Nanobody design against the RQC P-site tRNA stabilizing factor

The starting design was a 113-residue nanobody modelled against the RQC P-site tRNA stabilizing factor, or possibly one domain of it.

Target sequence: MRLDKYLKVSRIIKRRPVAKEVADKGRIKVNGVLAKSSTDLKINDQVEIRFGNKILTVRVLEMKDSTKKEDATKMYDIIKETRVESNEEA

Starting nanobody: QVQLQESGGGLVQAGGSLRLSCAASGNTISIYNVGWYRQAPGKEREFVAAINFFDNTDYADSVKGRFTISRDNAKNTVYLQMNSLKPEDTAVYYCASGGNKYWGQGTQVTVSS

A model of the two together, with the target as the first chain:
Amino acid sequence: MRLDKYLKVSRIIKRRPVAKEVADKGRIKVNGVLAKSSTDLKINDQVEIRFGNKILTVRVLEMKDSTKKEDATKMYDIIKETRVESNEEA
Amino acid sequence: QVQLQESGGGLVQAGGSLRLSCAASGNTISIYNVGWYRQAPGKEREFVAAINFFDNTDYADSVKGRFTISRDNAKNTVYLQMNSLKPEDTAVYYCASGGNKYWGQGTQVTVSS
């Protein structure tokens, strides 16, 4: 499943154009590698998503193409949150 | 290790209100993707409401407009405000996290006519 579609159907990001923009601006890594909106995901991938000063790491649990609300809650687990600091690599 | 604990259940008359709490321990990210489910005796568990990190909320059609899910990050707690309660809302209510890996023990809600 494409990354941008996954983010929408999992309801991590409400709108697909926003999901595409976040991915294509280099704010998303899959298994530590910079991803694009078109990147294909597989079960158990770790997706790092940067929002503002935070990075959320999610684990892909399901990739069901579904509009059911209960399916969205089962699609991922948030396994880590980190703050982005101005000089964290130093 | 995440532990979830529901509270706030009880007996209430039809048309009344209750506020359920799902308090998490272990880590602070455990309330970032939380769902409420309910199960009446002899029935399958059904979805009630969910909230994610970005405050996207979802509701089952049967509770939409009556129930409100919310989160207090400072208290590491998710709430379910239940208004205009009906006898059909009678069930054990559970919160779940971690992609439904972690569940609380449940809190009984009983709505009398």

Residues are numbered sequentially along each chain, not by an antibody scheme. The binder's CDR1 loop lay against the target's strands, with Ile29 and Tyr32 touching target Ile78 and Glu81. In CDR2, Phe53 and Phe54 covered hydrophobic target residues Ile12, Phe51 and Leu56, while Asp58 paired with target Arg11. Framework residues met the target helix around Lys69.

All structures and outcomes here are computational predictions, not laboratory measurements. Each round modified the best design so far and was compared with it; unfavorable variants were discarded.

Round 1. Tyrosine in place of Asn56, with histidine in place of Gly98, was computed to be favorable. Asn56 had hydrogen-bonded to the backbone of target Arg11 and touched Lys14; the larger tyrosine lay against both and hydrogen-bonded to Arg11. His98 hydrogen-bonded to target Asp77, which glycine had only grazed. Either could have helped, and both were kept.

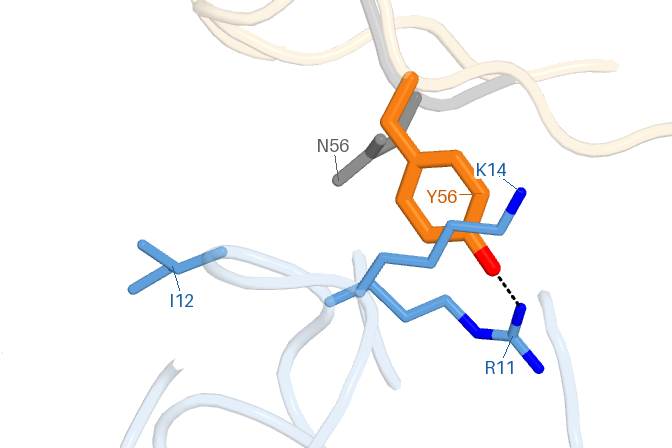
Tyrosine (orange) in place of Asn56 (gray), with target Arg11, Ile12 and Lys14 in blue. Here and below, any dashes link polar atoms that lie close in one sampled model; a bond that most other predictions lack is treated as absent in the text.

Round 2. Serine in place of Tyr32 and phenylalanine in place of Asn33 were together computed to be favorable. Serine kept the hydrogen bond to target Glu81 but gave up tyrosine's packing, while Phe33 rested against target Thr73 instead of bonding to its backbone. Binder Asn52 and Phe53 gained hydrogen bonds to target Ile12 and Lys54, respectively, suggesting that CDR2 now sat better. Both substitutions were carried forward.

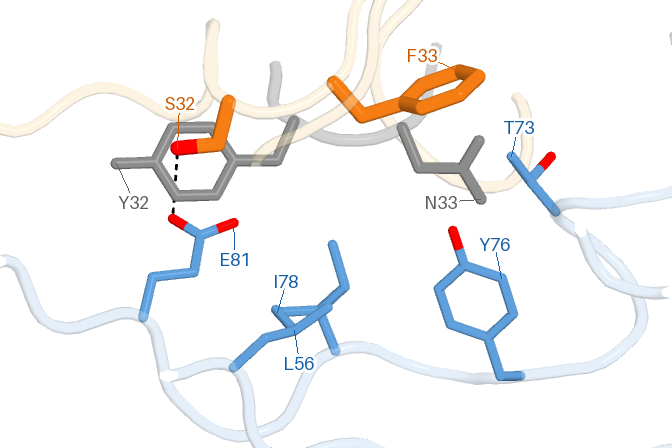
Serine in place of Tyr32 and phenylalanine in place of Asn33, with target Leu56, Thr73 and Glu81.

Round 3. Asparagine in place of Ile29, with histidine in place of Gly99, was computed to be strongly favorable. Ile29 had lost steady contact, whereas asparagine hydrogen-bonded to target Arg83 and the Glu81 backbone. Gly99 had offered a backbone bond to target Thr73; histidine bonded to Thr73 and Tyr76 and nestled against both and Ile78. A ring that also hydrogen-bonds plausibly suited this partly polar patch, though the two contributions were not separated. Both were kept.

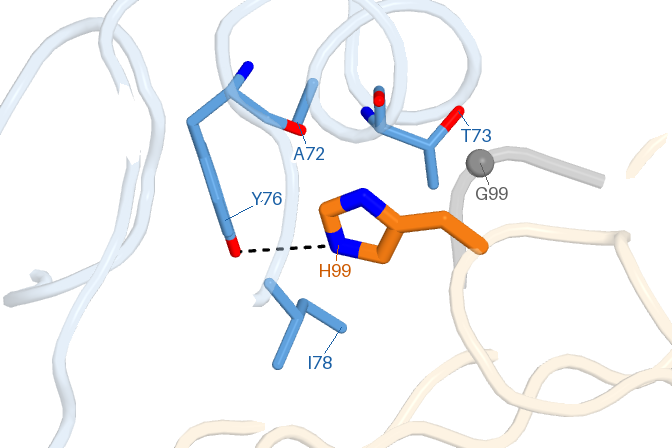
Histidine in place of Gly99, with target Thr73, Tyr76 and Ile78.

Round 4. Isoleucine in place of Asn29, tyrosine in place of Ser32 and glycine in place of His99 restored three starting residues, a combination computed to be strongly unfavorable. Positions 29 and 32 still touched target Glu81 but lost their hydrogen bonds, and glycine only brushed target Thr73. This supported the lesson of round 3.

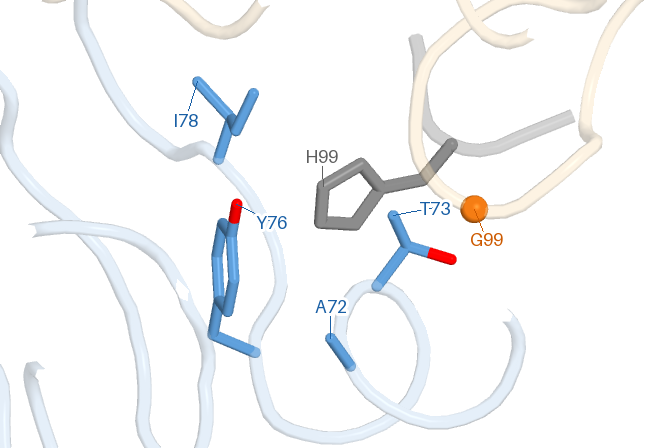
Glycine in place of His99, with target Thr73, Tyr76 and Ile78.

Round 5. Aspartate in place of Tyr59, with asparagine in place of His99, was computed to be unfavorable. Position 59 kept its backbone bond to target Lys69. Asn99 hydrogen-bonded to target Thr73 and Lys74 but lacked histidine's contacts with Tyr76 and Ile78, suggesting that polar bonds could not make up for the ring.

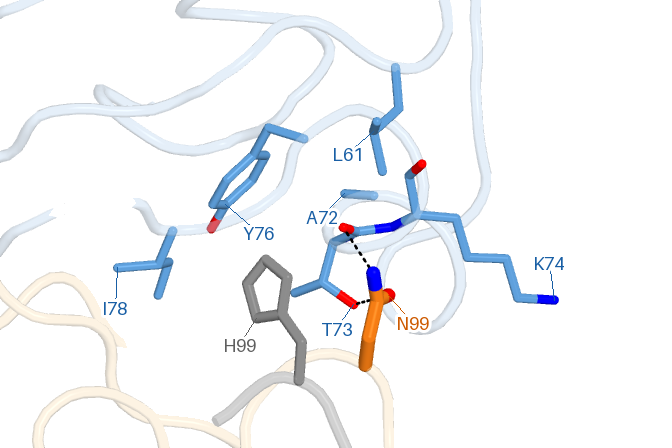
Asparagine in place of His99, with target Thr73, Lys74, Tyr76 and Ile78.

Round 6. Pairing asparagine in place of His99 with arginine in place of Lys101 was also computed to be unfavorable. Arginine formed a salt bridge with target Asp77, where lysine had made no lasting contact. However, Asn99 scarcely reached the target, and binder Phe33 left its seat on target Leu56, Tyr76 and Ile78. The lost packing apparently outweighed the new charge pair.

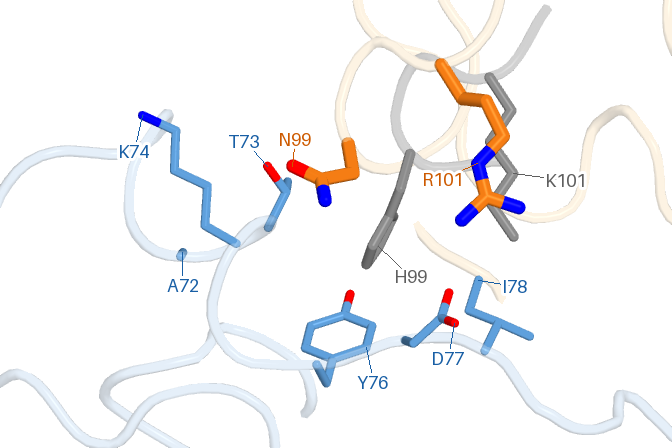
Asparagine in place of His99 and arginine in place of Lys101, with target Thr73, Tyr76 and Asp77.

Round 7. Valine in place of Asn29, threonine in place of Asp55 and aspartate in place of Tyr56 were computed to be strongly unfavorable. No reliable pose emerged, leaving only the old contacts as clues. Valine could not reproduce asparagine's side-chain hydrogen bonds, and threonine lacked the charge that had paired with target Lys54. Aspartate was probably a poor replacement for a ring that by now covered target Ile12, Ile13, Lys14 and Phe51.

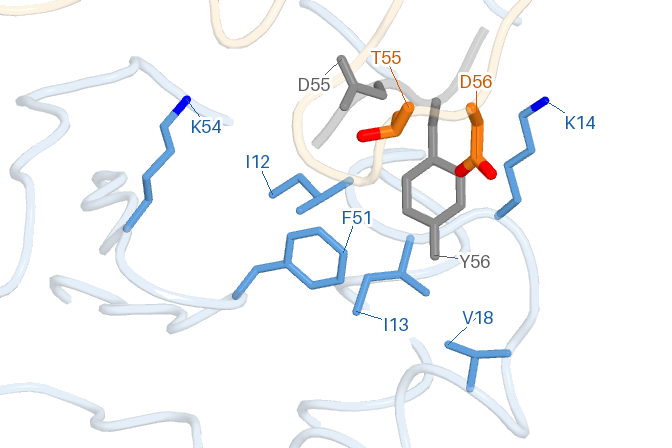
Aspartate in place of Tyr56 and threonine in place of Asp55, with target Ile12, Lys14, Phe51 and Lys54.

Round 8. Glutamine in place of Phe54, with tyrosine in place of His99, was computed to be strongly unfavorable, and the binder could not be placed with confidence. Phe54 had sat among target Ile12, Ile49, Phe51, Lys54 and Leu56, a largely greasy site unlikely to welcome an amide. Tyrosine may also have been too bulky for histidine's niche.

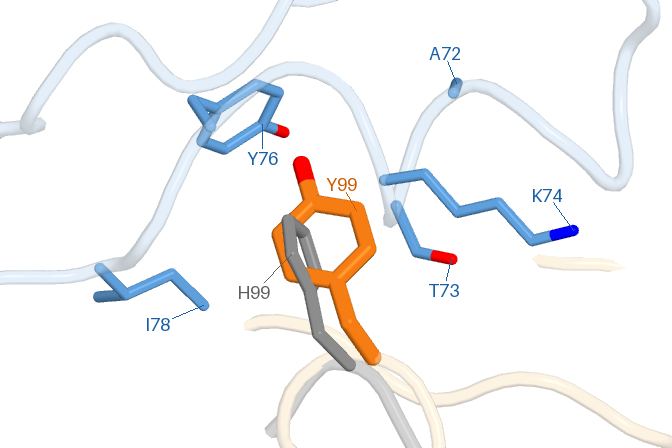
Tyrosine in place of His99, laid onto the earlier design's pose, with target Thr73, Tyr76 and Ile78.

Round 9. The combination of threonine in place of Tyr56, tyrosine in place of Asp58 and leucine in place of Tyr59 was computed to be strongly unfavorable. Threonine touched only target Lys14, and Leu59 lost the backbone bond to target Lys69. Tyr58 bonded to the backbone of target Arg11 and Lys14 but forfeited the Arg11 salt bridge. These new bonds seemingly could not repay the lost charge and hydrophobic cover.

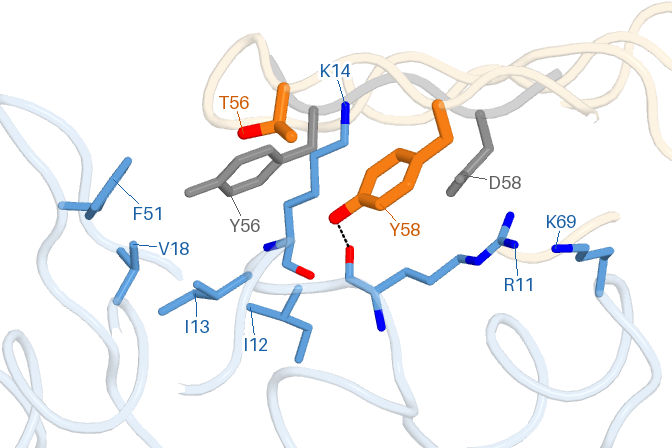
Tyrosine in place of Asp58 and threonine in place of Tyr56, with target Arg11, Lys14 and Lys69.

Round 10. Glutamine in place of Asn52 and leucine in place of Asp58 were computed to be strongly unfavorable, leaving the pose uncertain. Asn52 had bonded to the backbone of target Arg11 and Ile12, a geometry that a longer amide might miss. Leucine offered no charge to pair with Arg11.

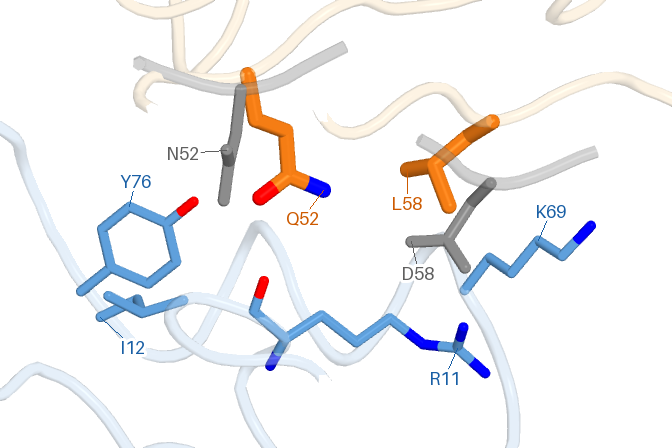
Glutamine in place of Asn52 and leucine in place of Asp58, with target Arg11, Ile12 and Lys69.

Round 11. Aspartate in place of Tyr59, glycine in place of His98 and arginine in place of Lys101 were computed to be favorable. Asp59 kept the backbone bond to target Lys69 and added a salt bridge, a plausible source of the gain, since Gly98 gave up most contact with target Ile78 and Arg101 found no steady partner. All three were kept. Asp59 and Arg101 had each accompanied Asn99 in rounds 5 and 6, which pointed to the loss of His99 as the problem there.

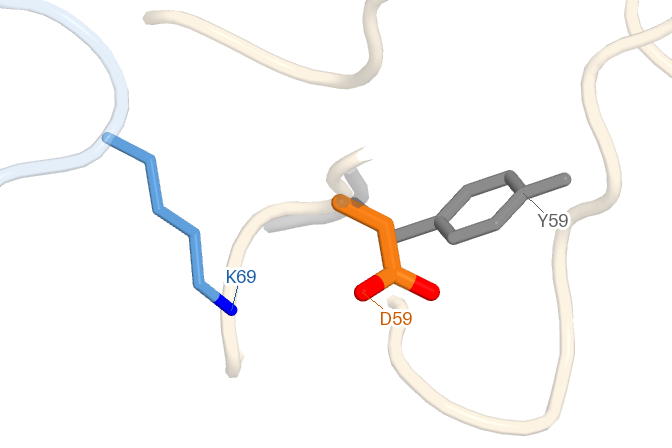
Aspartate in place of Tyr59, with target Lys69.

Round 12. Proline in place of Phe33, with tyrosine in place of Asp59, was computed to be strongly unfavorable and gave no dependable pose. Proline removed the aromatic ring from target Leu56, Tyr76 and Ile78 and may have distorted the binder's backbone. Tyrosine took away the charge facing target Lys69.

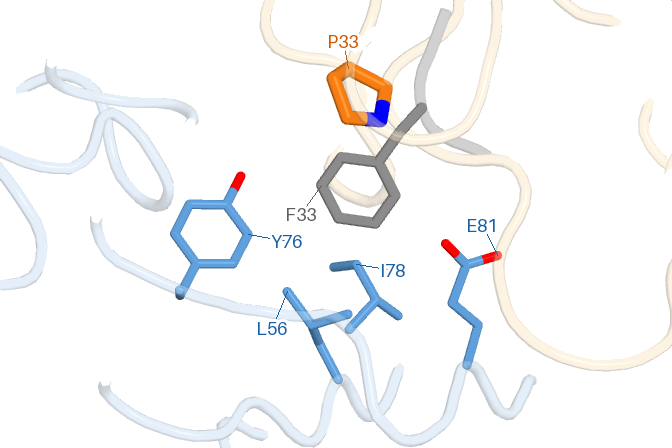
Proline in place of Phe33, with target Leu56, Tyr76 and Ile78.

Round 13. Leucine in place of each of Phe53, Tyr56 and Gly98 was computed to be strongly unfavorable, with no convincing placement of the binder. Phe53 had spanned target Lys54, Leu56, Glu81 and Arg83, and Tyr56 had covered the patch around target Ile12. Leucine, though hydrophobic, may have lacked the necessary flat surface, or added unwelcome bulk at position 98.

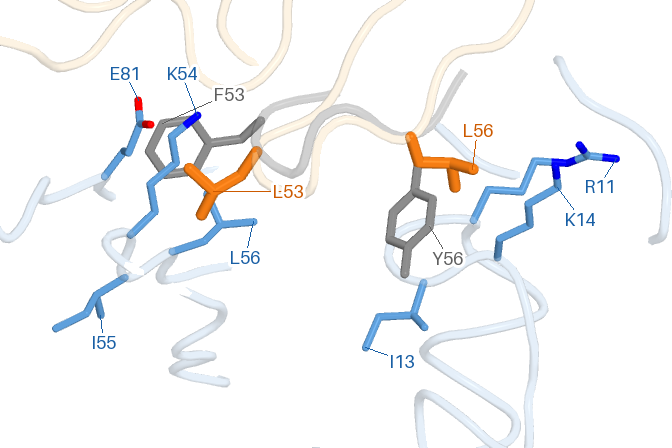
Leucine in place of Phe53 and Tyr56, with target Ile13, Lys14, Lys54 and Leu56.

Round 14. Tyrosine in place of Ser32 and asparagine in place of His99 were computed to be strongly unfavorable. Tyr32 hydrogen-bonded to target Arg83 instead of Glu81, while binder Thr28, Asn29 and Phe53 lost their Arg83 contacts, perhaps through crowding. Asn99 kept bonds to the target backbone but not the packing against Tyr76 and Ile78.

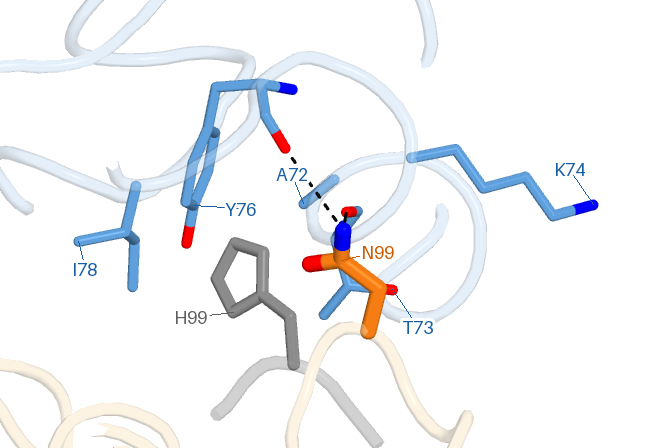
Asparagine in place of His99, with target Thr73, Tyr76 and Ile78.

Round 15. Together, glutamate in place of Asn52, serine in place of Asp58 and glutamine in place of Asp59 were computed to be strongly unfavorable. The pose was unresolved, but likely costs were the salt bridges to target Arg11 and Lys69 and asparagine's ability to donate hydrogen bonds to the target backbone.

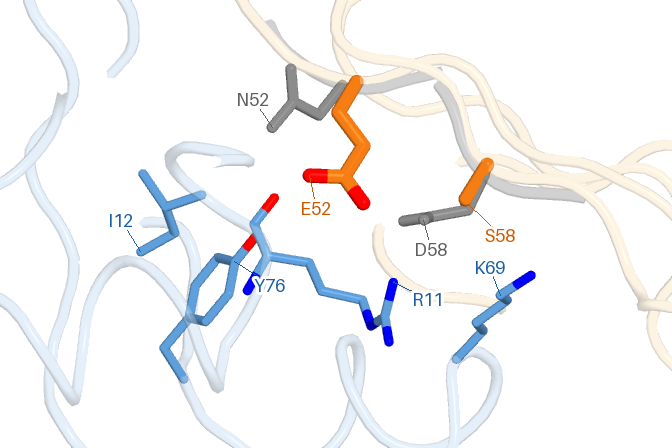
Serine in place of Asp58 and glutamate in place of Asn52, laid onto the earlier design's pose, with target Arg11, Ile12 and Lys69.

Round 16. Alanine in place of Phe33, with leucine in place of Phe54, was computed to be strongly unfavorable, again without a trustworthy pose. Both rings had touched target Leu56 and its hydrophobic neighbors, so the smaller side chains probably left that surface poorly covered.

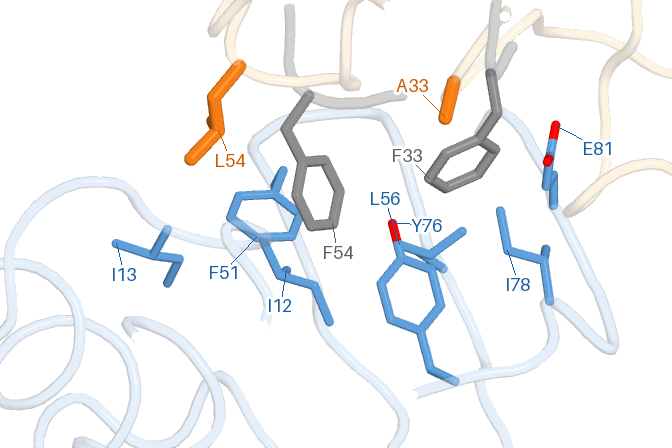
Leucine in place of Phe54 and alanine in place of Phe33, with target Ile12, Phe51, Leu56 and Ile78.

Round 17. Arginine in place of Ser32 and serine in place of Asp55 were computed to be strongly unfavorable. Arginine might have been expected to pair with serine's old partner, target Glu81. Instead the binder took a different pose, with Arg32 against target Leu61 and salt-bridged to Asp77. Position 55 lost its bridge to target Lys54.

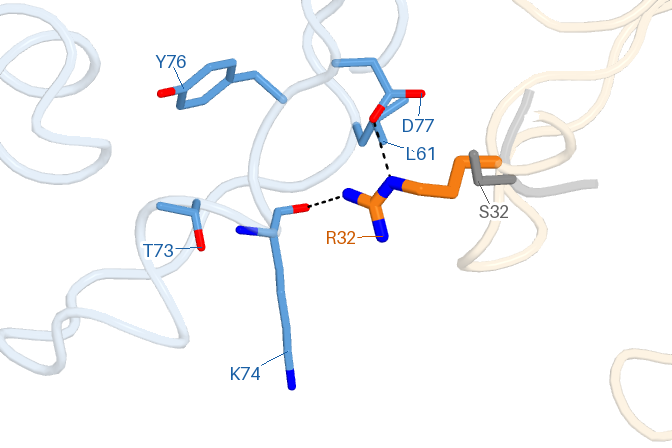
Arginine in place of Ser32, with the old binder laid onto the new pose beside target Leu61 and Asp77.

Round 18. Glutamine in place of Thr57, with aspartate in place of His99, was computed to be strongly unfavorable, and no credible pose resulted. Thr57 had bonded to target Lys14 through its backbone, which glutamine could in principle also do. Exchanging histidine's ring for a charge beside target Ile78 therefore seemed the likelier cause.

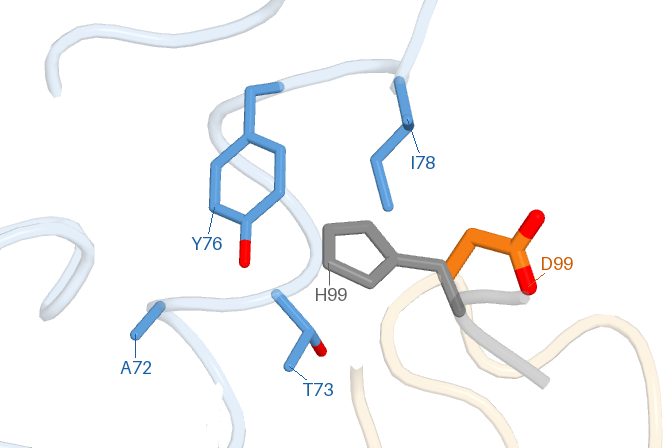
Aspartate in place of His99, with target Thr73, Tyr76 and Ile78.

The best design overall came from round 11. It was computed to be far more favorable than the start, with a confidently predicted interface, and its new residues were Asn29, Ser32, Phe33, Tyr56, Asp59, His99 and Arg101.

Final nanobody: QVQLQESGGGLVQAGGSLRLSCAASGNTNSISFVGWYRQAPGKEREFVAAINFFDYTDDADSVKGRFTISRDNAKNTVYLQMNSLKPEDTAVYYCASGHNRYWGQGTQVTVSS

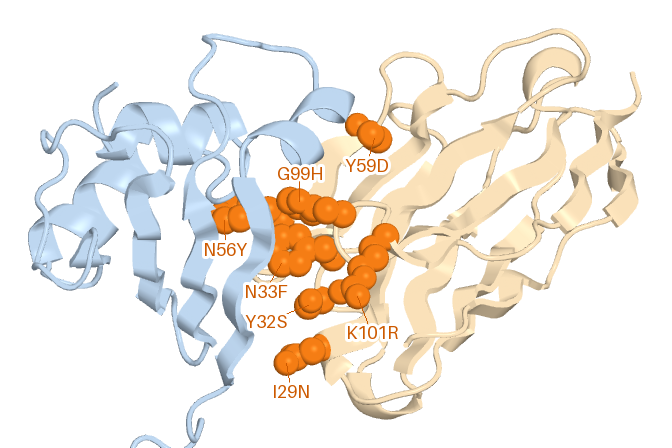
The final complex, with the target pale blue, the binder pale orange and side chains that differ from the start as orange spheres.

Because substitutions always came in groups, the preferences of individual positions remain inferences. The predictions favored aromatic binder residues at 33, 53, 54 and 56, covering the hydrophobic surface around target Ile12, Phe51, Leu56 and Ile78, and histidine at 99 to both pack and hydrogen-bond at target Thr73 and Tyr76. Around this core they favored compact polar residues: Asn29 and Ser32 near target Glu81, and Asn52 against the backbone of target Arg11 and Ile12. Aspartates at 55, 58 and 59 matched target Lys54, Arg11 and Lys69, respectively. The predictions argued against shrinking the aromatic residues, replacing His99, enlarging positions 32 or 52, or neutralizing those aspartates, even when the replacement made a new contact of its own.